The target is ferredoxin-3 from Desulfitobacteriaceae, or possibly one domain of it, and the binder is a nanobody. Residues are numbered sequentially along each chain, without an antibody numbering scheme.

Target sequence: MIDCRTFGGFSWTPLYVETIDKDKCFGCGRCVKLCVQKCLGLESFEDDEGTERHVAVIVSKDQCIGCQSCGSVCVRKAHTFKAKSA

Starting nanobody: QVQLVESGGGLVQAGGSLRLSCAASGSISSIVEMGWYRQAPGKQRELVAAIYSDGTILYADSVKGRFTISRDNAKNTVYLQMNSLKPGDTAVYYCNLDRLKYYYIDEYWGQGTQVTVSS

In silico complex, binder last:
Amino acid sequence: MIDCRTFGGFSWTPLYVETIDKDKCFGCGRCVKLCVQKCLGLESFEDDEGTERHVAVIVSKDQCIGCQSCGSVCVRKAHTFKAKSA
Amino acid sequence: QVQLVESGGGLVQAGGSLRLSCAASGSISSIVEMGWYRQAPGKQRELVAAIYSDGTILYADSVKGRFTISRDNAKNTVYLQMNSLKPGDTAVYYCNLDRLKYYYIDEYWGQGTQVTVSS
Repeated sequence: MIDCRTFGGFSWTPLYVETIDKDKCFGCGRCVKLCVQKCLGLESFEDDEGTERHVAVIVSKDQCIGCQSCGSVCVRKAHTFKAKSA
Repeated sequence: QVQLVESGGGLVQAGGSLRLSCAASGSISSIVEMGWYRQAPGKQRELVAAIYSDGTILYADSVKGRFTISRDNAKNTVYLQMNSLKPGDTAVYYCNLDRLKYYYIDEYWGQGTQVTVSS
């Protein structure tokens, strides 16, 4: 477990983006825009009805710092997060 | 490149209605979102209504039941029907379009149209 602290010394735990639930995500792109580490992107796909849809995807997990802001901005709570194995 | 042309703003008495239009032209494939934001004096720009590629619609709580967003896909035009207007709706309304380019989102904004609601 990585031990991180705020400026005031309070402990916090990085939890790194693990999955994005395709069934919950409607492709609004807020998490993609928010992520300063550019870990996320959008992809387009065509559903069974032929409608173009968008979904957030993890494009560079190695850049993730574990801030979890992408989950906080998601109105559909589509993100899961996982601690880094120490 | 995407160009957004807004129309329909103006001065209206409280309780009245306005209909905003925004036509998109240019390289408009892979639209993620079209929508309306507003900015009142001294406030930050806020979402009013947005429609996404799968048909999902979001409204700000303050406009639910009074405003309706719709889209004409053939014309790449988005409309905002604004009913039961209140003085608190006074703001510059901006059309917004988000377009997917690879994994990245390109944001496009109109120049804004003033909506003023007198009491």

The site spans a target loop carrying F26 and C28, a short helix bearing V32 and K33, and strands that present L42, E43, R53 and H54. Every structure here is modelled, and every change in binding is a prediction rather than a measurement.

## Step 1: Position 53

The starting design is the first baseline. The mutation is S to D at position 53 in CDR2, where serine hydrogen-bonds to the target's H54. The variant is a poorer predicted binder and is dropped. It has no reliable pose, but crowding of like charges is plausible, since the new aspartate adjoins the binder's D54.

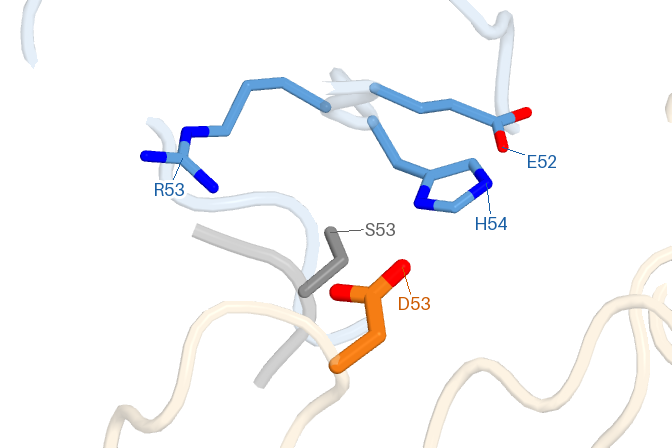
S to D at position 53 near target E52, R53 and H54, with the old side chain gray, the new one orange and target residues blue. Only one of the repeated predictions is pictured each time, with dashes for its possible hydrogen bonds; the text follows the consensus of the predictions, so the two can differ.

## Step 2: Position 56

The mutation is T to I at position 56, where threonine rests against the target's F26. Predicted binding is weaker, so threonine stays. Isoleucine would ordinarily suit an aromatic neighbour, and no dependable pose explains the loss.

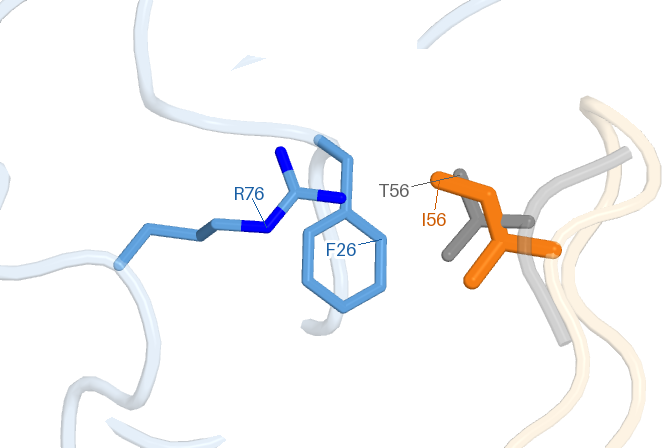
T to I at position 56 near target F26 and R76.

## Step 3: Positions 53 and 56

S to D at position 53 and T to I at position 56 now come together, replacing the residues that meet target H54 and F26. The pair is predicted to bind more weakly than the baseline. Its placement is uncertain, and neither mutation rescues the other.

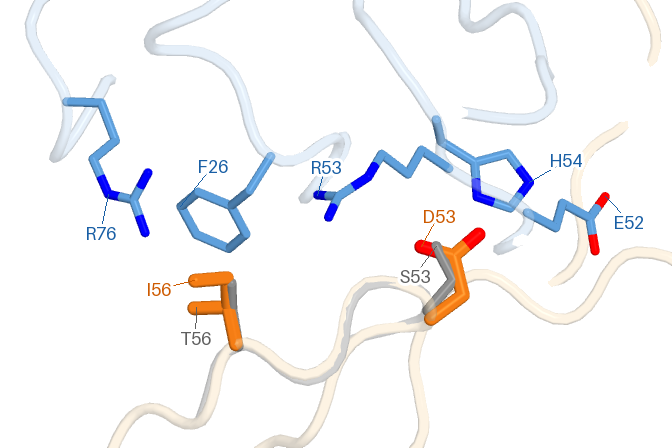
The mutations at positions 53 and 56, laid onto the baseline pose, near target F26, R53 and H54.

## Step 4: Positions 31 and 105

I to V at position 31 accompanies I to M at position 105. The first isoleucine only grazes target H54, while the second nestles among target G29, V32, K33 and L42. The result is a poorer predicted binder, without a trustworthy pose. Flexible methionine may fit that patch less snugly, though either mutation could be responsible.

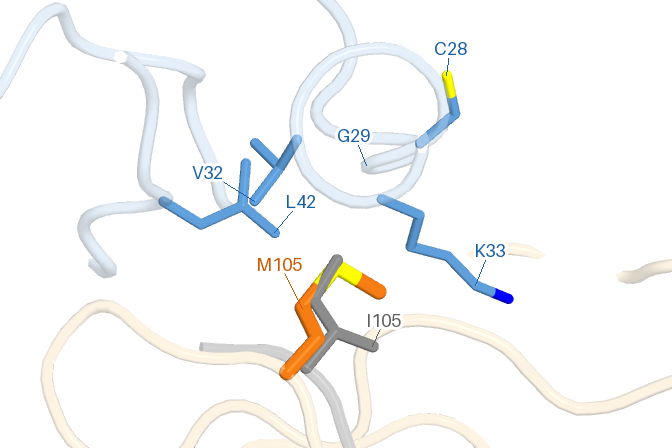
I to M at position 105 near target G29, V32, K33 and L42.

## Step 5: Positions 103 and 107

The mutations are Y to V at position 103 and E to P at position 107, both in CDR3. The tyrosine pairs backbones with target L42, hydrogen-bonds to E43 and lies against E43, V57 and V59; the glutamate forms a salt bridge with target K33. Predicted binding weakens, and the pose is unresolved. Losing both a broad ring and a charge pair is a likely cause.

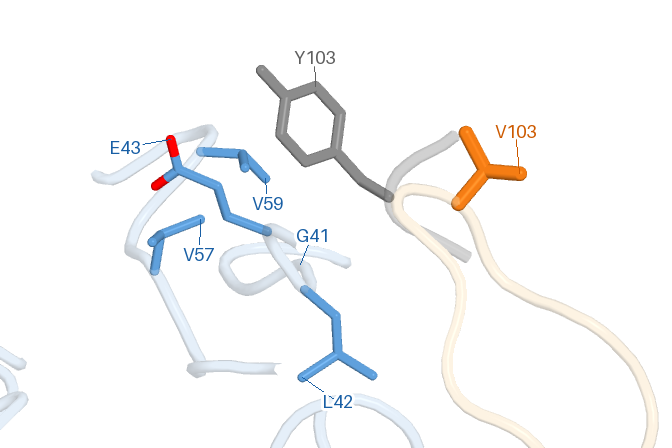
Y to V at position 103 near target L42, E43, V57 and V59.

## Step 6: Positions 52 and 105

Y to I at position 52 removes a ring lying on target F26 and C28, and I to Q at position 105 replaces the side chain beside target V32 and L42. This variant is expected to bind more weakly. No pose is convincing, but lost aromatic contact or a polar amide in a greasy patch could each be costly.

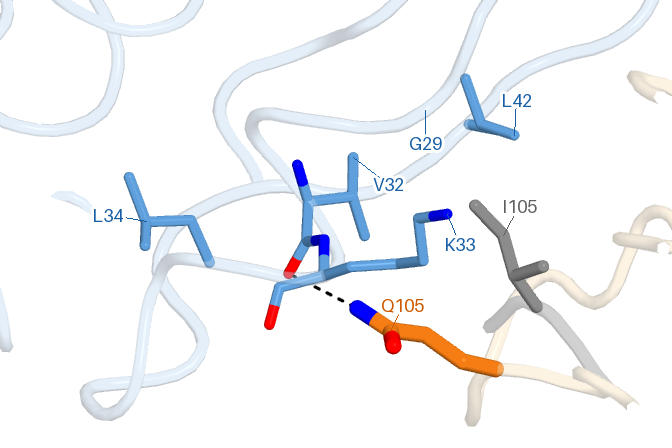
I to Q at position 105 near target G29, V32, K33 and L42.

## Step 7: Positions 54 and 58

D to R at position 54 comes with L to E at position 58. The aspartate forms a salt bridge with target R53, and the leucine touches target F26. The design is a poorer predicted binder and has no settled pose. Arginine may repel R53, and glutamate is an unlikely partner for a phenyl ring.

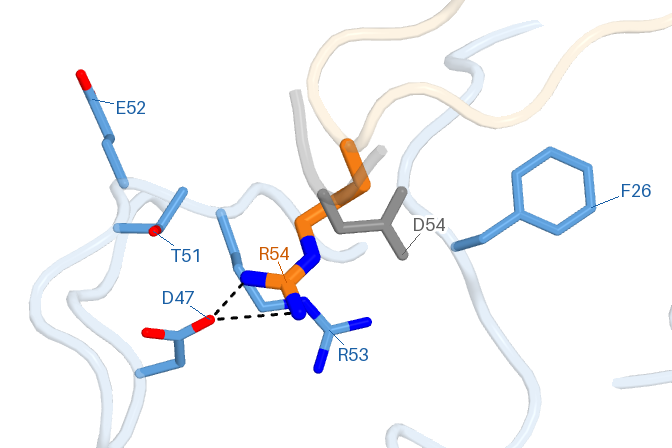
D to R at position 54 near target F26, E52 and R53.

## Step 8: Position 103

The mutation is Y to W at position 103, where tyrosine engages target L42, E43, V57 and V59. Binding is predicted to be weaker, so the starting design remains the baseline. With no reliable pose, the inference is only that aromatic character is insufficient: tyrosine's shape or hydroxyl may matter.

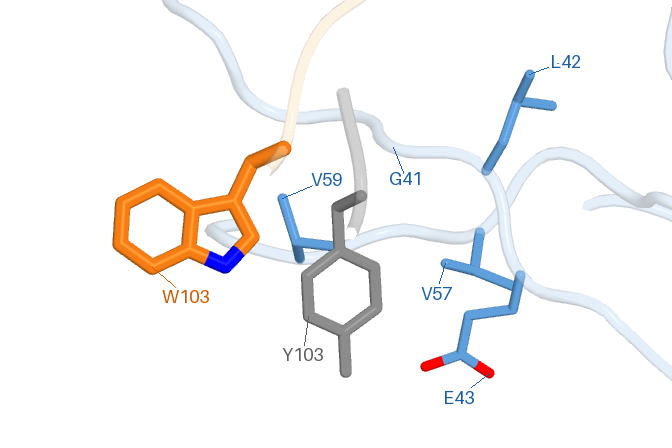
Y to W at position 103 near target L42, E43, V57 and V59.

## Step 9: Positions 53 and 54

S to D at position 53 is paired with D to H at position 54, replacing the hydrogen-bond partner of target H54 and the salt-bridge partner of target R53. The variant is a better predicted binder and becomes the baseline.

The binder's D53 hydrogen-bonds to both the side chain and backbone of target H54, and both new residues lie against target R53. The binder's S30 also gains a hydrogen bond to target H54, and its V32 reaches target C28. Since D53 alone was unfavorable, the benefit probably comes from shifting the negative charge by one position without doubling it.

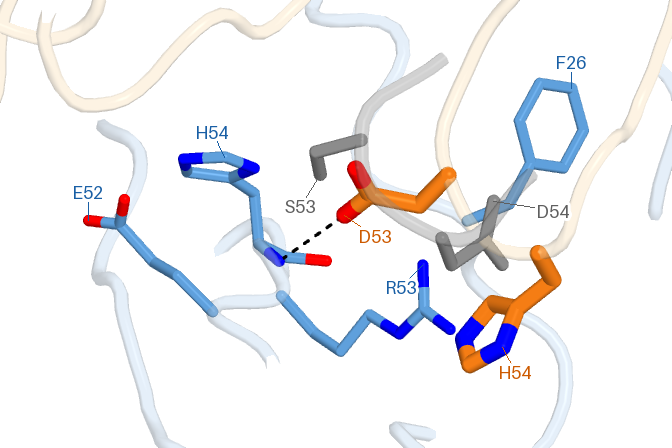
S to D at position 53 and D to H at position 54 near target E52, R53 and H54.

## Step 10: Positions 53 and 103

D to N at position 53 neutralizes the residue holding target R53 and H54, while Y to S at position 103 removes the ring on target E43, V57 and V59. The design is predicted to bind more weakly and is set aside.

Asparagine bonds only to the backbone of target E52, and serine keeps just the backbone pairing with target L42. Binder residues 54 and 58 pick up contact with target F26, apparently too little to offset the losses.

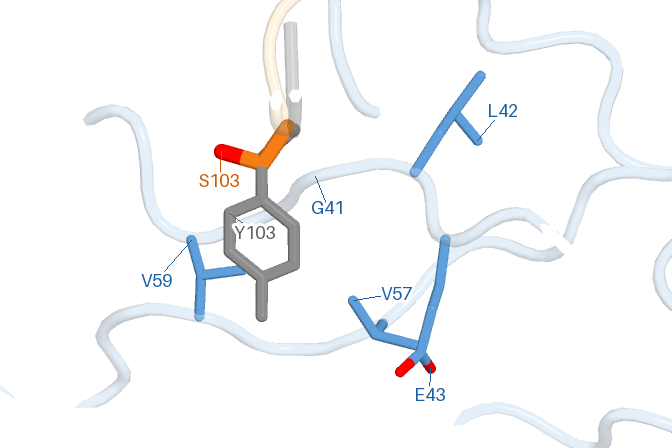
Y to S at position 103 near target L42, E43, V57 and V59.

## Step 11: Positions 52 and 100

The mutations are Y to E at position 52 and L to S at position 100. The tyrosine covers target F26 and C28; the leucine sits among target L42, E43, S44 and H54. This is a far poorer predicted binder, with no credible pose. Stripping nonpolar contact from two loops at once is the likely reason.

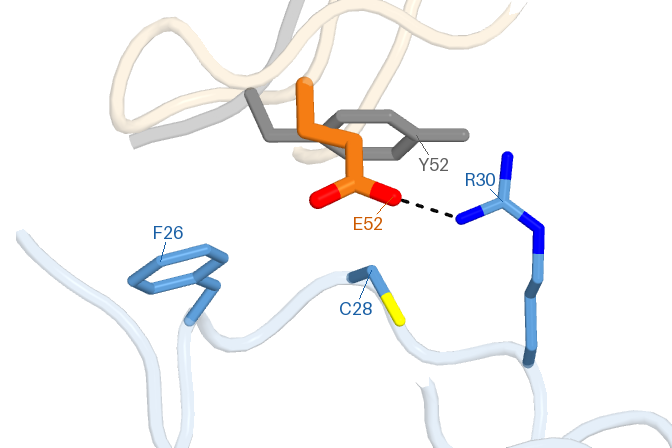
Y to E at position 52 near target F26, C28 and R30.

## Step 12: Position 56

T to I at position 56, beside target F26, is now made on the baseline carrying D53 and H54. The variant is predicted to bind more tightly and is carried forward.

Isoleucine touches the same ring, probably with more nonpolar surface. This design differs from that of step 3 only by histidine at binder position 54, which suggests that isoleucine helps only when the rest of CDR2 is well seated.

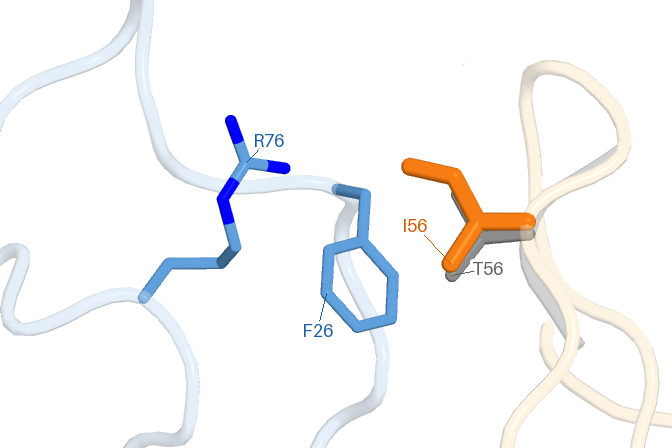
T to I at position 56 beside target F26 and R76.

## Step 13: Position 30

The mutation is S to Q at position 30 in CDR1, where serine hydrogen-bonds to target E52 and H54. A poorer predicted binder results, and serine stays. Glutamine keeps both bonds and adds contact with E52, so the contacts do not explain the loss. Ordering a longer side chain may carry a cost.

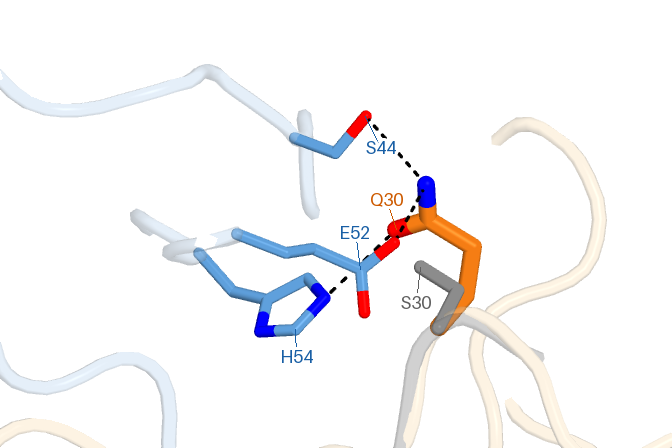
S to Q at position 30 near target S44, E52 and H54.

## Step 14: Positions 99 and 104

R to I at position 99 and Y to R at position 104 replace CDR3 residues that make no persistent target contact. The variant is a better predicted binder and becomes the baseline. R104 hydrogen-bonds to the backbone of target L40, while I99 stays out of contact. The new bond may help, but the credit cannot be divided.

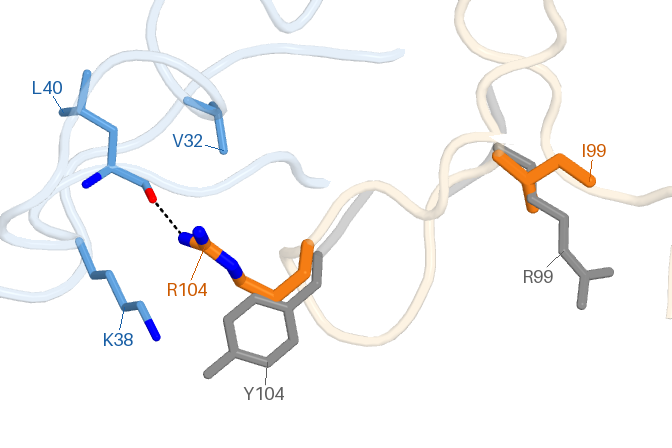
Y to R at position 104 and R to I at position 99, with target V32, K38 and L40.

## Step 15: Position 98

The mutation is D to K at position 98, whose aspartate forms a salt bridge with target K33. The design is predicted to bind far more weakly and is discarded. No firm pose emerges, but attraction has presumably turned into repulsion between two lysines.

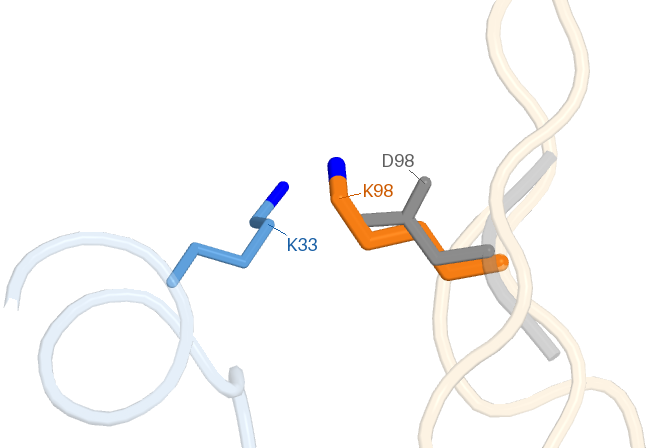
D to K at position 98, laid onto the baseline pose, near target K33.

## Step 16: Positions 30 and 54

S to R at position 30 accompanies H to A at position 54. The serine bonds to target E52 and H54, and the histidine leans on target R53. Predicted binding is weaker, so the baseline stands.

Arginine forms a salt bridge with target E52 but loses the bond to target H54, and alanine scarcely reaches R53. Contacts with target C28, E43 and V75 also thin out, suggesting that one new charge pair cannot repay a looser fit.

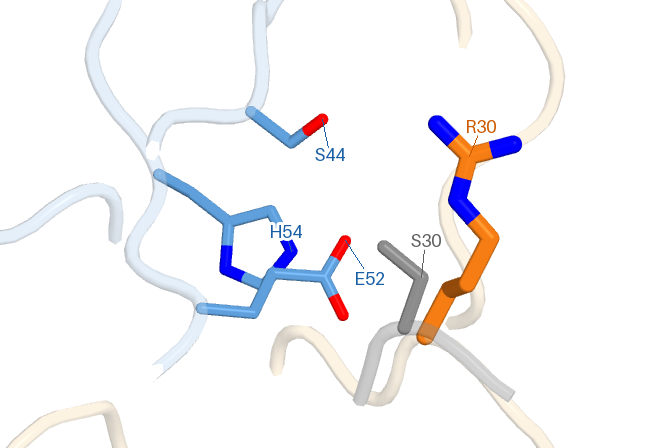
S to R at position 30 near target S44, E52 and H54.

## The resulting design

The best design comes from step 14 and differs from the start by D53, H54, I56, I99 and R104. It is a far better predicted binder, with a moderately confident modelled interface.

Final nanobody: QVQLVESGGGLVQAGGSLRLSCAASGSISSIVEMGWYRQAPGKQRELVAAIYDHGIILYADSVKGRFTISRDNAKNTVYLQMNSLKPGDTAVYYCNLDILKYYRIDEYWGQGTQVTVSS

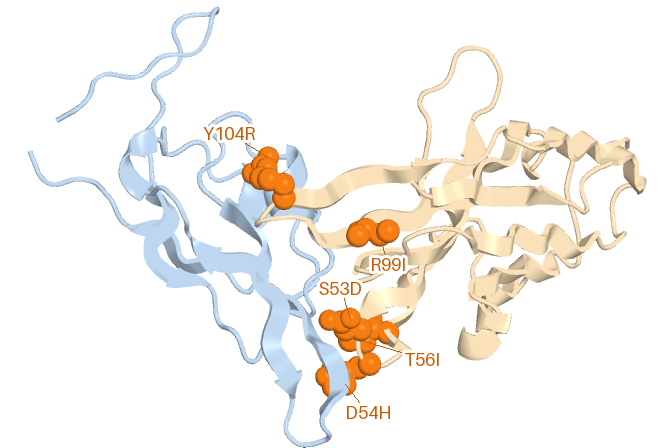
The whole final complex, with the target pale blue, the binder pale orange and side chains that differ from the start as orange spheres.

## What the target favors

Around the target's E52, R53 and H54, the predictions favor a small hydrogen-bonding serine at binder position 30, and aspartate at 53 paired with histidine at 54. Target F26 is met by tyrosine at 52 and, with that pair in place, isoleucine at 56.

In CDR3, the favored designs keep D98 and E107 opposite target K33, nonpolar L100 and I105 around target L42, and Y103 along the strand. R104, introduced together with I99, reaches the target's backbone. The support for Y52, L100, I105 and E107 comes from contacts and paired mutations, so it is less direct.

The predictions argue against positive charge facing K33, adjacent aspartates at 53 and 54, longer side chains at 30, replacing Y103, and polar substitutes at the nonpolar contacts.